# Mutating a nanobody against S-adenosylmethionine decarboxylase

The surface covered by this nanobody was a largely helical patch on S-adenosylmethionine decarboxylase from Bacteroidota, an enzyme of polyamine biosynthesis. Leucine and alanine side chains lay there alongside polar and acidic ones. All structures and binding effects described here came from computation, and none was measured.

Target sequence: MSNIYKEGLHILATLKEVAMDKLSTYESFALLIQALITAHDLKDLGSVFHNFEGGGFTAVVCLSESHISIHTWPEYALLNMDIYLSNFSRVNDAVVEQLFAALQDYFGGVVHDLVKVKR

Starting nanobody sequence: EVQLVESGGGLVQAGGFLRLSCELRGSTFDKFATAWFRQAPGKEREFVAGMGSETDYAEFVKGRFTISRDNAKSTVYLQMSSLKPEDTAIYFCARAVTPTVSSRESAYFYWGRGTQVTVSS

Structure prediction before any mutation:
Amino acid sequence: MSNIYKEGLHILATLKEVAMDKLSTYESFALLIQALITAHDLKDLGSVFHNFEGGGFTAVVCLSESHISIHTWPEYALLNMDIYLSNFSRVNDAVVEQLFAALQDYFGGVVHDLVKVKR
Amino acid sequence: EVQLVESGGGLVQAGGFLRLSCELRGSTFDKFATAWFRQAPGKEREFVAGMGSETDYAEFVKGRFTISRDNAKSTVYLQMSSLKPEDTAIYFCARAVTPTVSSRESAYFYWGRGTQVTVSS
Repeated sequence: MSNIYKEGLHILATLKEVAMDKLSTYESFALLIQALITAHDLKDLGSVFHNFEGGGFTAVVCLSESHISIHTWPEYALLNMDIYLSNFSRVNDAVVEQLFAALQDYFGGVVHDLVKVKR
Repeated sequence: EVQLVESGGGLVQAGGFLRLSCELRGSTFDKFATAWFRQAPGKEREFVAGMGSETDYAEFVKGRFTISRDNAKSTVYLQMSSLKPEDTAIYFCARAVTPTVSSRESAYFYWGRGTQVTVSS
């Protein structure tokens, strides 16, 4: 364990022009999250997924190395996401980038308001 | 949405060749591994070849099959030569959620419906 705090990569983004069927319910998205957790050797400490009446979902995935969150807005054909992994036991910056790429690929649409910060 | 569409299967004589195609639809990024698996009747599905951050082949096809990619067409190919009756199987295209090639089918999130290859003696 290092005595110096190593900043993790935090990606925030909006995806616009996303198809309705991707924004409406979380079940298919949850399967993707499960695949990503396995592929990157991440540890799920607990997740909350909730479908809203009338369409749309919200999700927070609590990981031992931080988190992933998604909130969809079918009425605006968009979603907001954030992905944050710590660099405590290993360097995860590339994993954050790969998670973003996989989520963008799953949802489609156009990337908007992309911010990458170290914190 | 990501869809995988295989084509190019058919009936061919032993010693012949085929080229299988896997078109990846609904994806704007070719930053993920794509692999071919096959399943003969009564057998488990097995890895054939994959392409991602590196290229890998099952031992039983080395020297006979070549995997390649055309990013402009979002298509992955499996060039099959020196075909044998034991190559008879349904061939499936699969796409991972990472750039890493794996021989384990559990590493692949997206799957095509498969294309039949039949090699007659």

Residues are numbered sequentially along each chain, without an antibody numbering scheme. In the starting model, the nanobody's CDR3 loop lay against target residues L31, L32, A35, L36, H40 and Q98, while CDR1 covered A101 and A102. Both loops reached the target's D105. In each round, a script introduced mutations into the template, meaning the best design so far, and the variant was compared with that template.

## Round 1: G26K and R95I

G26, in the binder's CDR1, only grazed the target's D105, whereas R95 in CDR3 formed a salt bridge with it. With G26K and R95I introduced, the predicted affinity of the binder for the target fell sharply.

The variant could not be placed on the target with confidence. Isoleucine cannot pair with a carboxylate, so loss of the salt bridge was a plausible cause, although replacing a flexible glycine might also have strained CDR1. Both mutations were discarded.

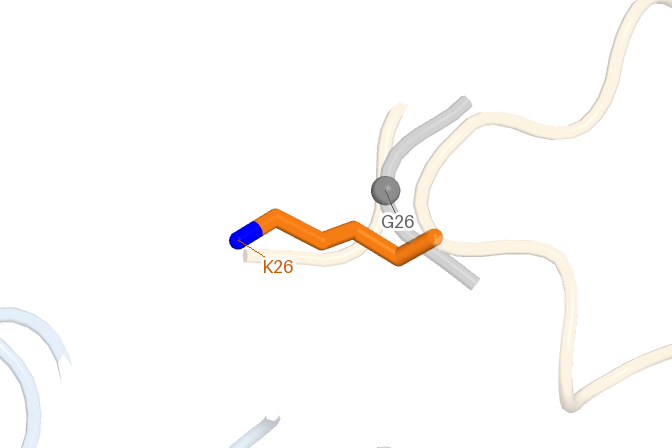
G26K in the variant laid onto the template's pose, with the old side chain gray and the new one orange; target residues, blue in these close-ups, are too distant to appear here. Only one of the repeated predictions is pictured each time, with dashes for its possible hydrogen bonds; the discussion ignores those that don't recur across predictions.

## Round 2: F29D

F29, in CDR1, had no consistent contact with the target. F29D rendered the binder much less potent at binding the target, according to the prediction.

The new aspartate rested against the target's A101, but the binder's F32 lost its contact with D105 and its F109 lost contact with A35. A negative charge near the acidic D105 may have been unwelcome, or the loop may have needed a hydrophobic residue here for internal support. F29 was retained.

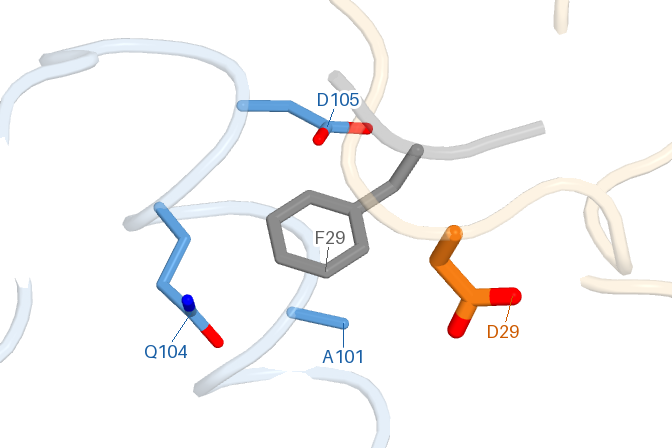
F29D, with target residues A101, Q104 and D105.

## Round 3: R95F

This mutation exchanged the CDR3 arginine that paired with the target's D105 for an uncharged aromatic residue. It seemed from the modelling that R95F, when placed in the template, was strongly unfavorable to binding.

No reliable pose emerged. Because the mutation stood alone, it showed that position 95 mattered in its own right. Phenylalanine offers bulk but neither charge nor hydrogen bond donors, and it probably left the target's carboxylate without a suitable partner. The template kept R95.

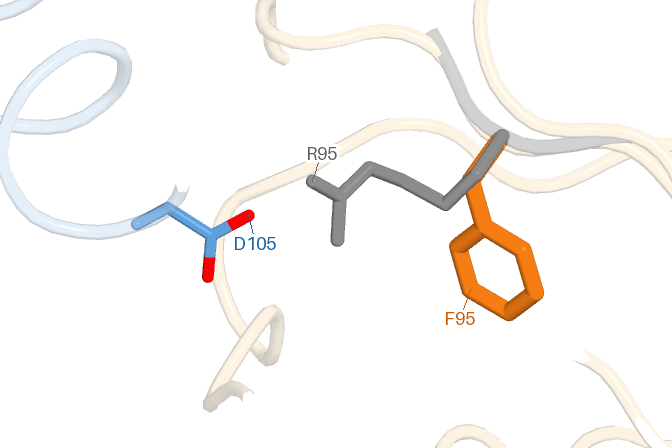
R95F in the variant laid onto the template's pose, with target residue D105.

## Round 4: F29L and P99A

The binder's F29 made no lasting target contact, while P99 in CDR3 lay against the target's Q98. With F29L and P99A introduced, the computed affinity held about steady.

L29 also stayed clear of the target, and A99 only brushed Q98. Elsewhere, the binder's K31 gained a backbone hydrogen bond with Q98 and its E1 met the target's K22, while F32 lost contact with D105. These small gains and losses may have cancelled. The tolerance of leucine, unlike aspartate, suggested that position 29 needed hydrophobic character more than a ring. The template was left unchanged.

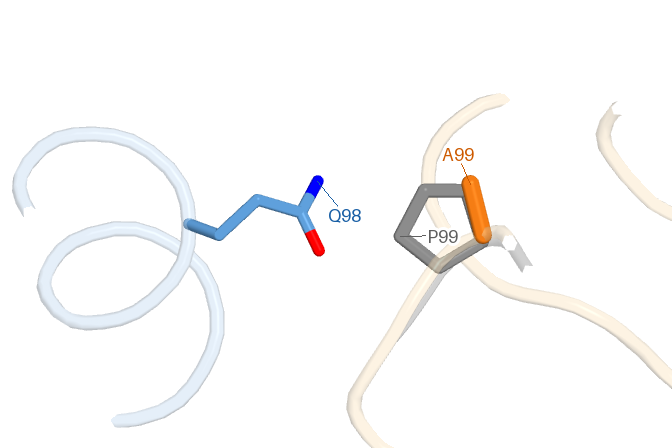
P99A, with target residue Q98.

## Round 5: V97T

V97, in CDR3, sat against the target's L36. In the prediction, V97T rendered the binder far less potent at binding the target.

The model gave no trustworthy placement. Threonine has nearly the shape of valine but carries a hydroxyl in place of one methyl group. The likely cost was therefore the burial of a polar group against a leucine that could offer it no hydrogen bond. V97 stayed.

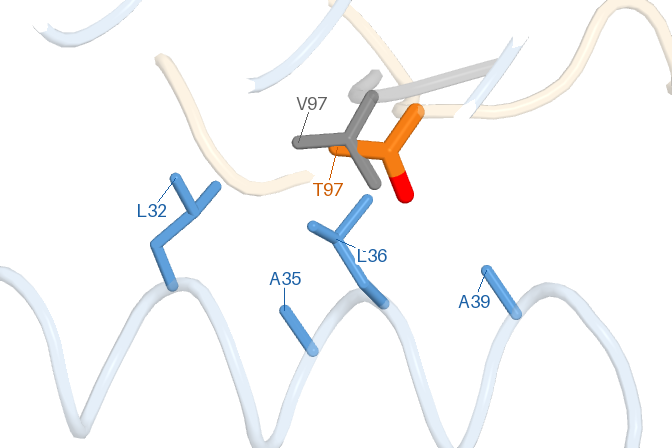
V97T, with target residues L32, A35, L36 and A39.

## Round 6: S103V and F109H

Both mutations were in CDR3, where S103 had no regular target contact and F109 covered the target's L31, L32 and A35. The pair appeared, when placed in the template, to be highly unfavorable to predicted binding.

The position of the bound variant was uncertain. Histidine is smaller and more polar than phenylalanine and would be expected to suit this aliphatic patch less well, but the round could not separate its effect from that of the valine. Neither was kept.

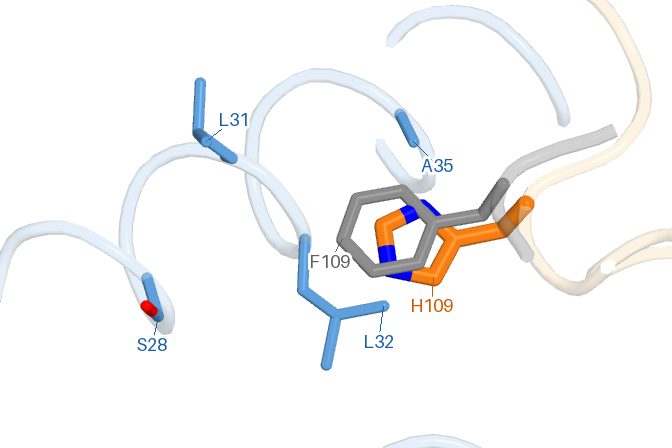
F109H, with target residues S28, L31, L32 and A35.

## Round 7: F32Y and F109Y

The binder's F32, in CDR1, lay over the target's A101, A102 and D105, and its F109 lay over L31, L32 and A35. With F32Y and F109Y introduced, the modelled affinity dropped steeply.

No dependable pose was found. Each mutation added just one hydroxyl to a ring, which can be costly where the ring tip is enclosed and harmless where it reaches water. Either site, or the combination, could have been responsible, and the pair was set aside.

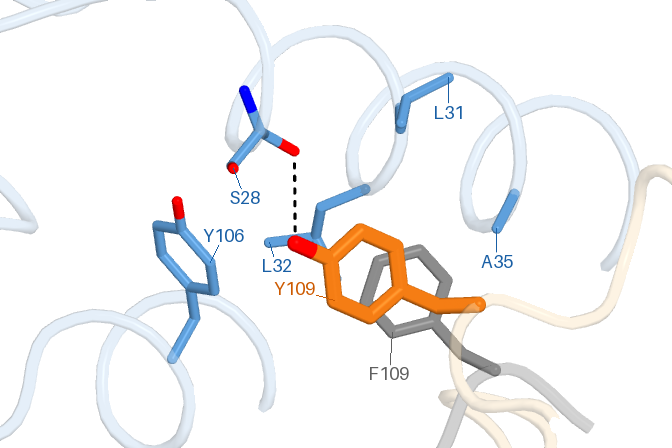
F109Y, with target residues S28, L31, L32, A35 and Y106.

## Round 8: F109H

Here histidine replaced the CDR3 phenylalanine over the target's L31, L32 and A35, with no accompanying mutation. F109H was predicted to render the binder much less potent at binding the target.

Again the complex could not be modelled confidently. Histidine alone was thus enough to account for round 6, leaving the effect of S103V unknown. The leucines probably needed a larger, more hydrophobic ring face than an imidazole could supply. The mutation was dropped.

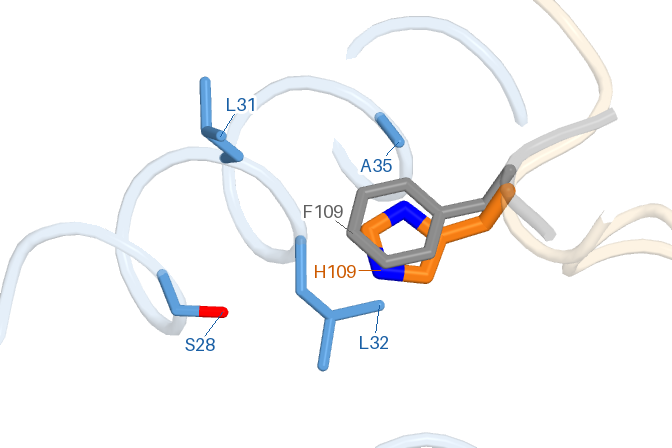
F109H, with target residues S28, L31, L32 and A35.

## Round 9: V97W

The binder's V97, which contacted the target's L36, was replaced by the largest aromatic residue. The calculations suggested that V97W, when placed in the template, was very unfavorable to binding.

The variant had no well-defined pose. Tryptophan is largely hydrophobic, but it probably could not fit the space between the target's helices. Together with round 5, this implied that position 97 needed to be both compact and nonpolar. Valine was retained.

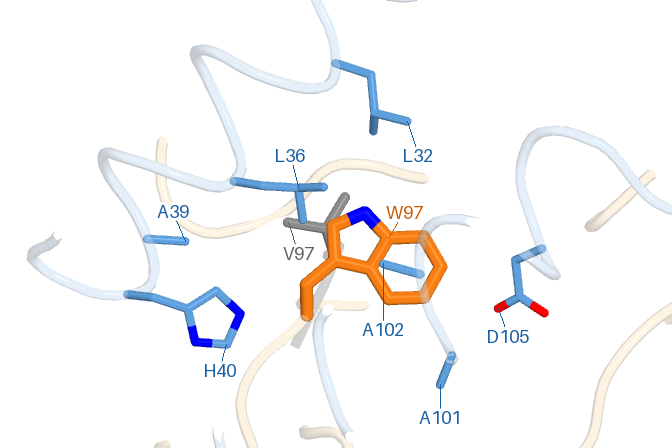
V97W, with target residues L32, L36, A39, H40, A101, A102 and D105.

## Round 10: P99S and Y110W

In CDR3, P99 rested on the target's Q98, and Y110 lightly touched the target's L32 and Y106. With P99S and Y110W introduced, the expected affinity fell a long way.

No convincing complex was obtained. Serine might have loosened the loop, or tryptophan might have crowded the edge of the interface. Alanine had been tolerated at position 99 alongside F29L, so proline did not seem indispensable, but the cause remained unresolved. Both mutations were discarded.

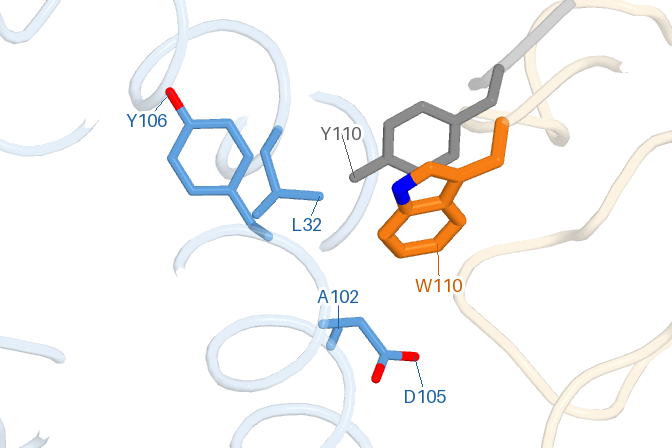
Y110W, with target residues L32, A102, D105 and Y106.

## Round 11: S27R and R95I

S27 in CDR1 formed a hydrogen bond with the target's D105, the same residue that R95 engaged from CDR3. S27R with R95I rendered the binder far less potent in its modelled binding to the target.

A credible pose was again lacking. The mutations removed both original polar partners of D105, and an arginine on the other loop evidently did not compensate. Every variant lacking R95 had fared badly, which suggested that the placement of the positive charge mattered. The template was unchanged.

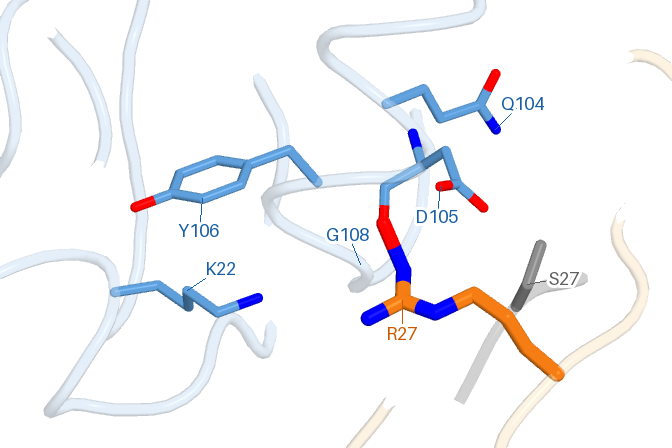
S27R, with target residues K22, Q104, D105, Y106 and G108.

## Round 12: T98R and Y110R

The binder's T98, in CDR3, lay against the target's H40, while its Y110 skimmed the target's L32 and Y106. It seemed that T98R and Y110R, when placed in the template, were severely unfavorable to computed binding.

The model could not settle on a placement. Two long, charged side chains had been put beside mostly uncharged surface, where crowding or poor solvation could explain the loss. Their separate effects were unknown, and neither was carried forward.

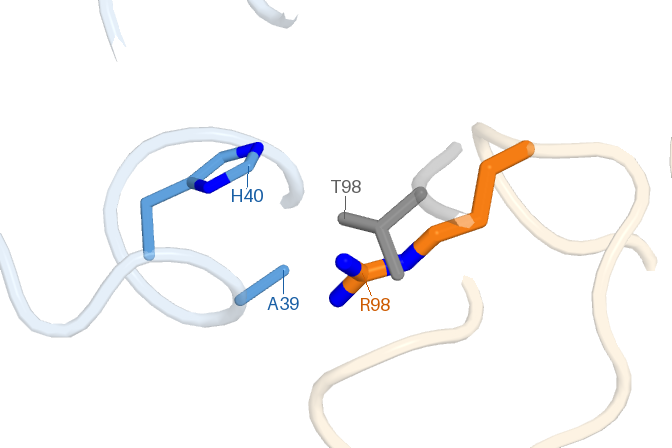
T98R, with target residues A39 and H40.

## Round 13: S27T and T98S

The binder's S27 was hydrogen bonded to the target's D105, and its T98 contacted H40. With S27T and T98S introduced, the predicted affinity rose.

T27 preserved the hydrogen bond, and S98 lay against both A39 and H40. The binder's V97 gained a backbone hydrogen bond with H40. Its F32 lost contact with D105 but reached the target's Q98, and F109 lost contact with A35. Removing a methyl group may have let CDR3 settle closer to the helix, although neither mutation was tested alone. This variant became the template.

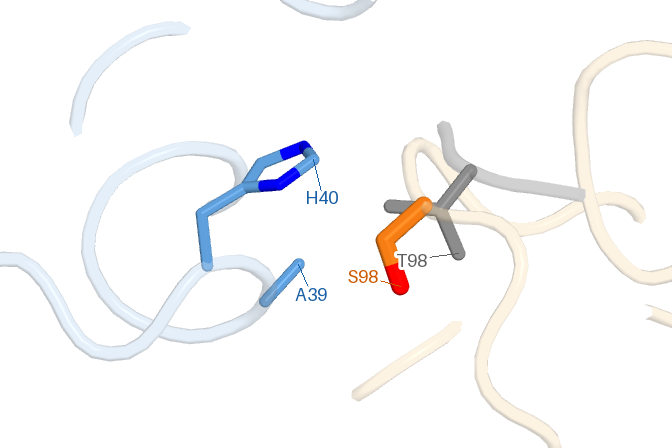
T98S, with target residues A39 and H40.

## Round 14: F32R and F109Y

In the new template, the binder's F32 covered the target's Q98, A101 and A102, and F109 covered L31 and L32. F32R with F109Y was computed to render the binder much less potent at binding the target.

No reliable pose resulted. Arginine would be a poor match for a surface formed partly by two alanines. However, this round and round 7 both combined a mutation at position 32 with F109Y, so neither identified the damaging change. The pair was rejected.

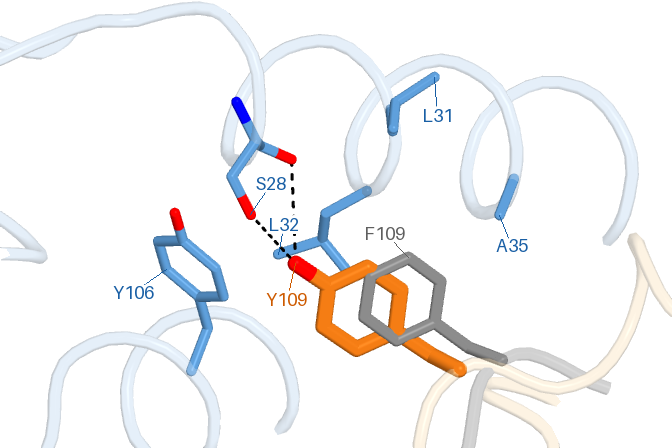
F109Y, with target residues S28, L31, L32, A35 and Y106.

## Round 15: T34M

The binder's T34, in CDR1, had no persistent contact with the target. The modelling indicated that T34M, when placed in the template, was favorable to binding.

M34 made no steady target contact either, yet the interface shifted. The binder's R104 and A107 came against the target's T38, and F32 regained D105 while leaving Q98 and A101. The binder's V2 also lost a contact with D105. Methionine may have altered the packing beneath the loops, though the contacts did not establish a mechanism. T34M joined S27T and T98S in the template.

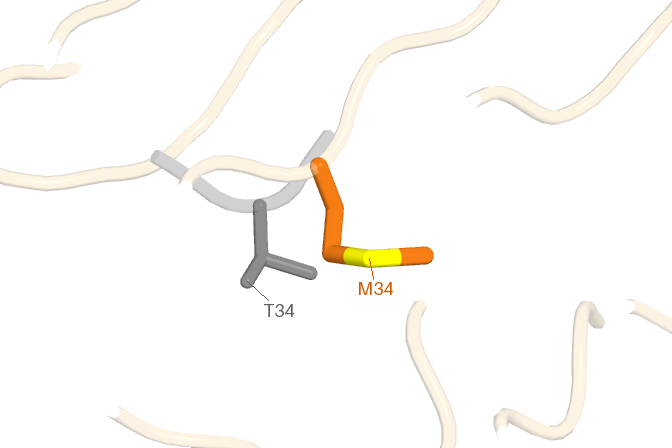
T34M, with no target residue near enough to be drawn.

## Round 16: S106A and F109Y

In CDR3, the binder's S106 only grazed the target's Q34, A35 and T38, while F109 lay against the target's L31, L32 and Y106. With S106A and F109Y introduced, the predicted affinity rose.

Both new residues kept the contacts of their predecessors, so the contacts did not explain the gain, and neither mutation could be credited alone. Tyrosine, unlike histidine, preserved the six-carbon ring over the leucines. Its acceptance here suggested that the mutations of F32 had caused the losses in rounds 7 and 14, although the template had also changed. Both mutations were kept.

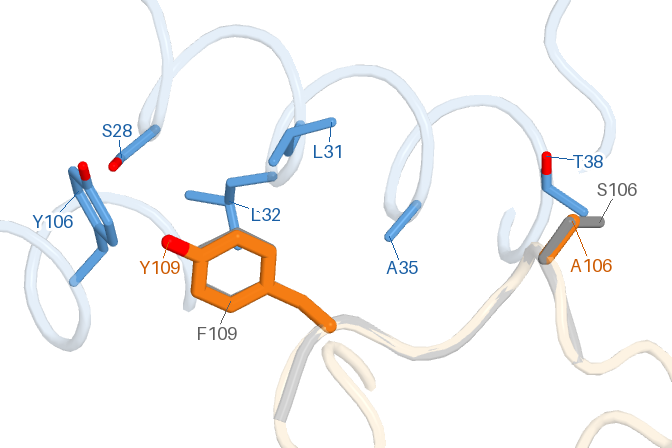
F109Y and S106A, with target residues S28, L31, L32, A35, T38 and Y106.

## The best design and what the target wanted

The variant from round 16 was the best overall, carrying S27T, T34M, T98S, S106A and F109Y. It had a confidently modelled interface and was predicted to bind far better than the starting nanobody.

Final nanobody sequence: EVQLVESGGGLVQAGGFLRLSCELRGTTFDKFAMAWFRQAPGKEREFVAGMGSETDYAEFVKGRFTISRDNAKSTVYLQMSSLKPEDTAIYFCARAVSPTVSSREAAYYYWGRGTQVTVSS

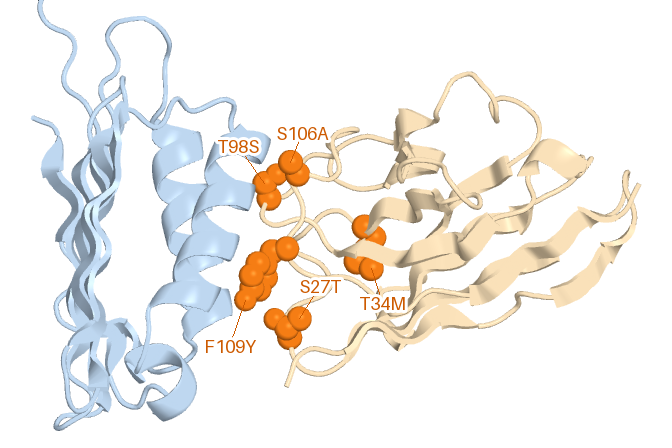
The whole final complex, with the target pale blue, the binder pale orange and the side chains that differ from the start shown as orange spheres.

The predictions favored polar partners around the target's D105: a salt bridge from the binder's R95 and hydrogen bonds from T27 and T28. Beside these, they favored three largely hydrophobic contacts. The compact, nonpolar V97 met the target's A35 and L36, phenylalanine at binder position 32 met A102 and D105, and a phenylalanine or tyrosine ring at position 109 covered L31, L32 and Y106.

At the margin, the binder's R104 formed a salt bridge with the target's D41 and a hydrogen bond to the backbone of T38, while A107 lay on T38 and A39. Neither position was mutated, nor was the binder's E1, which remained near the like-charged D21 of the target. The predictions also favored methionine at binder position 34 and, as parts of paired changes, small residues at 98 and 106.

The changes to avoid, on these predictions, were a hydrophobic replacement for R95, a polar or bulky residue at 97, histidine at 109 and aspartate at 29. Replacing F32 or Y110 also looked risky, although that evidence came only from paired mutations.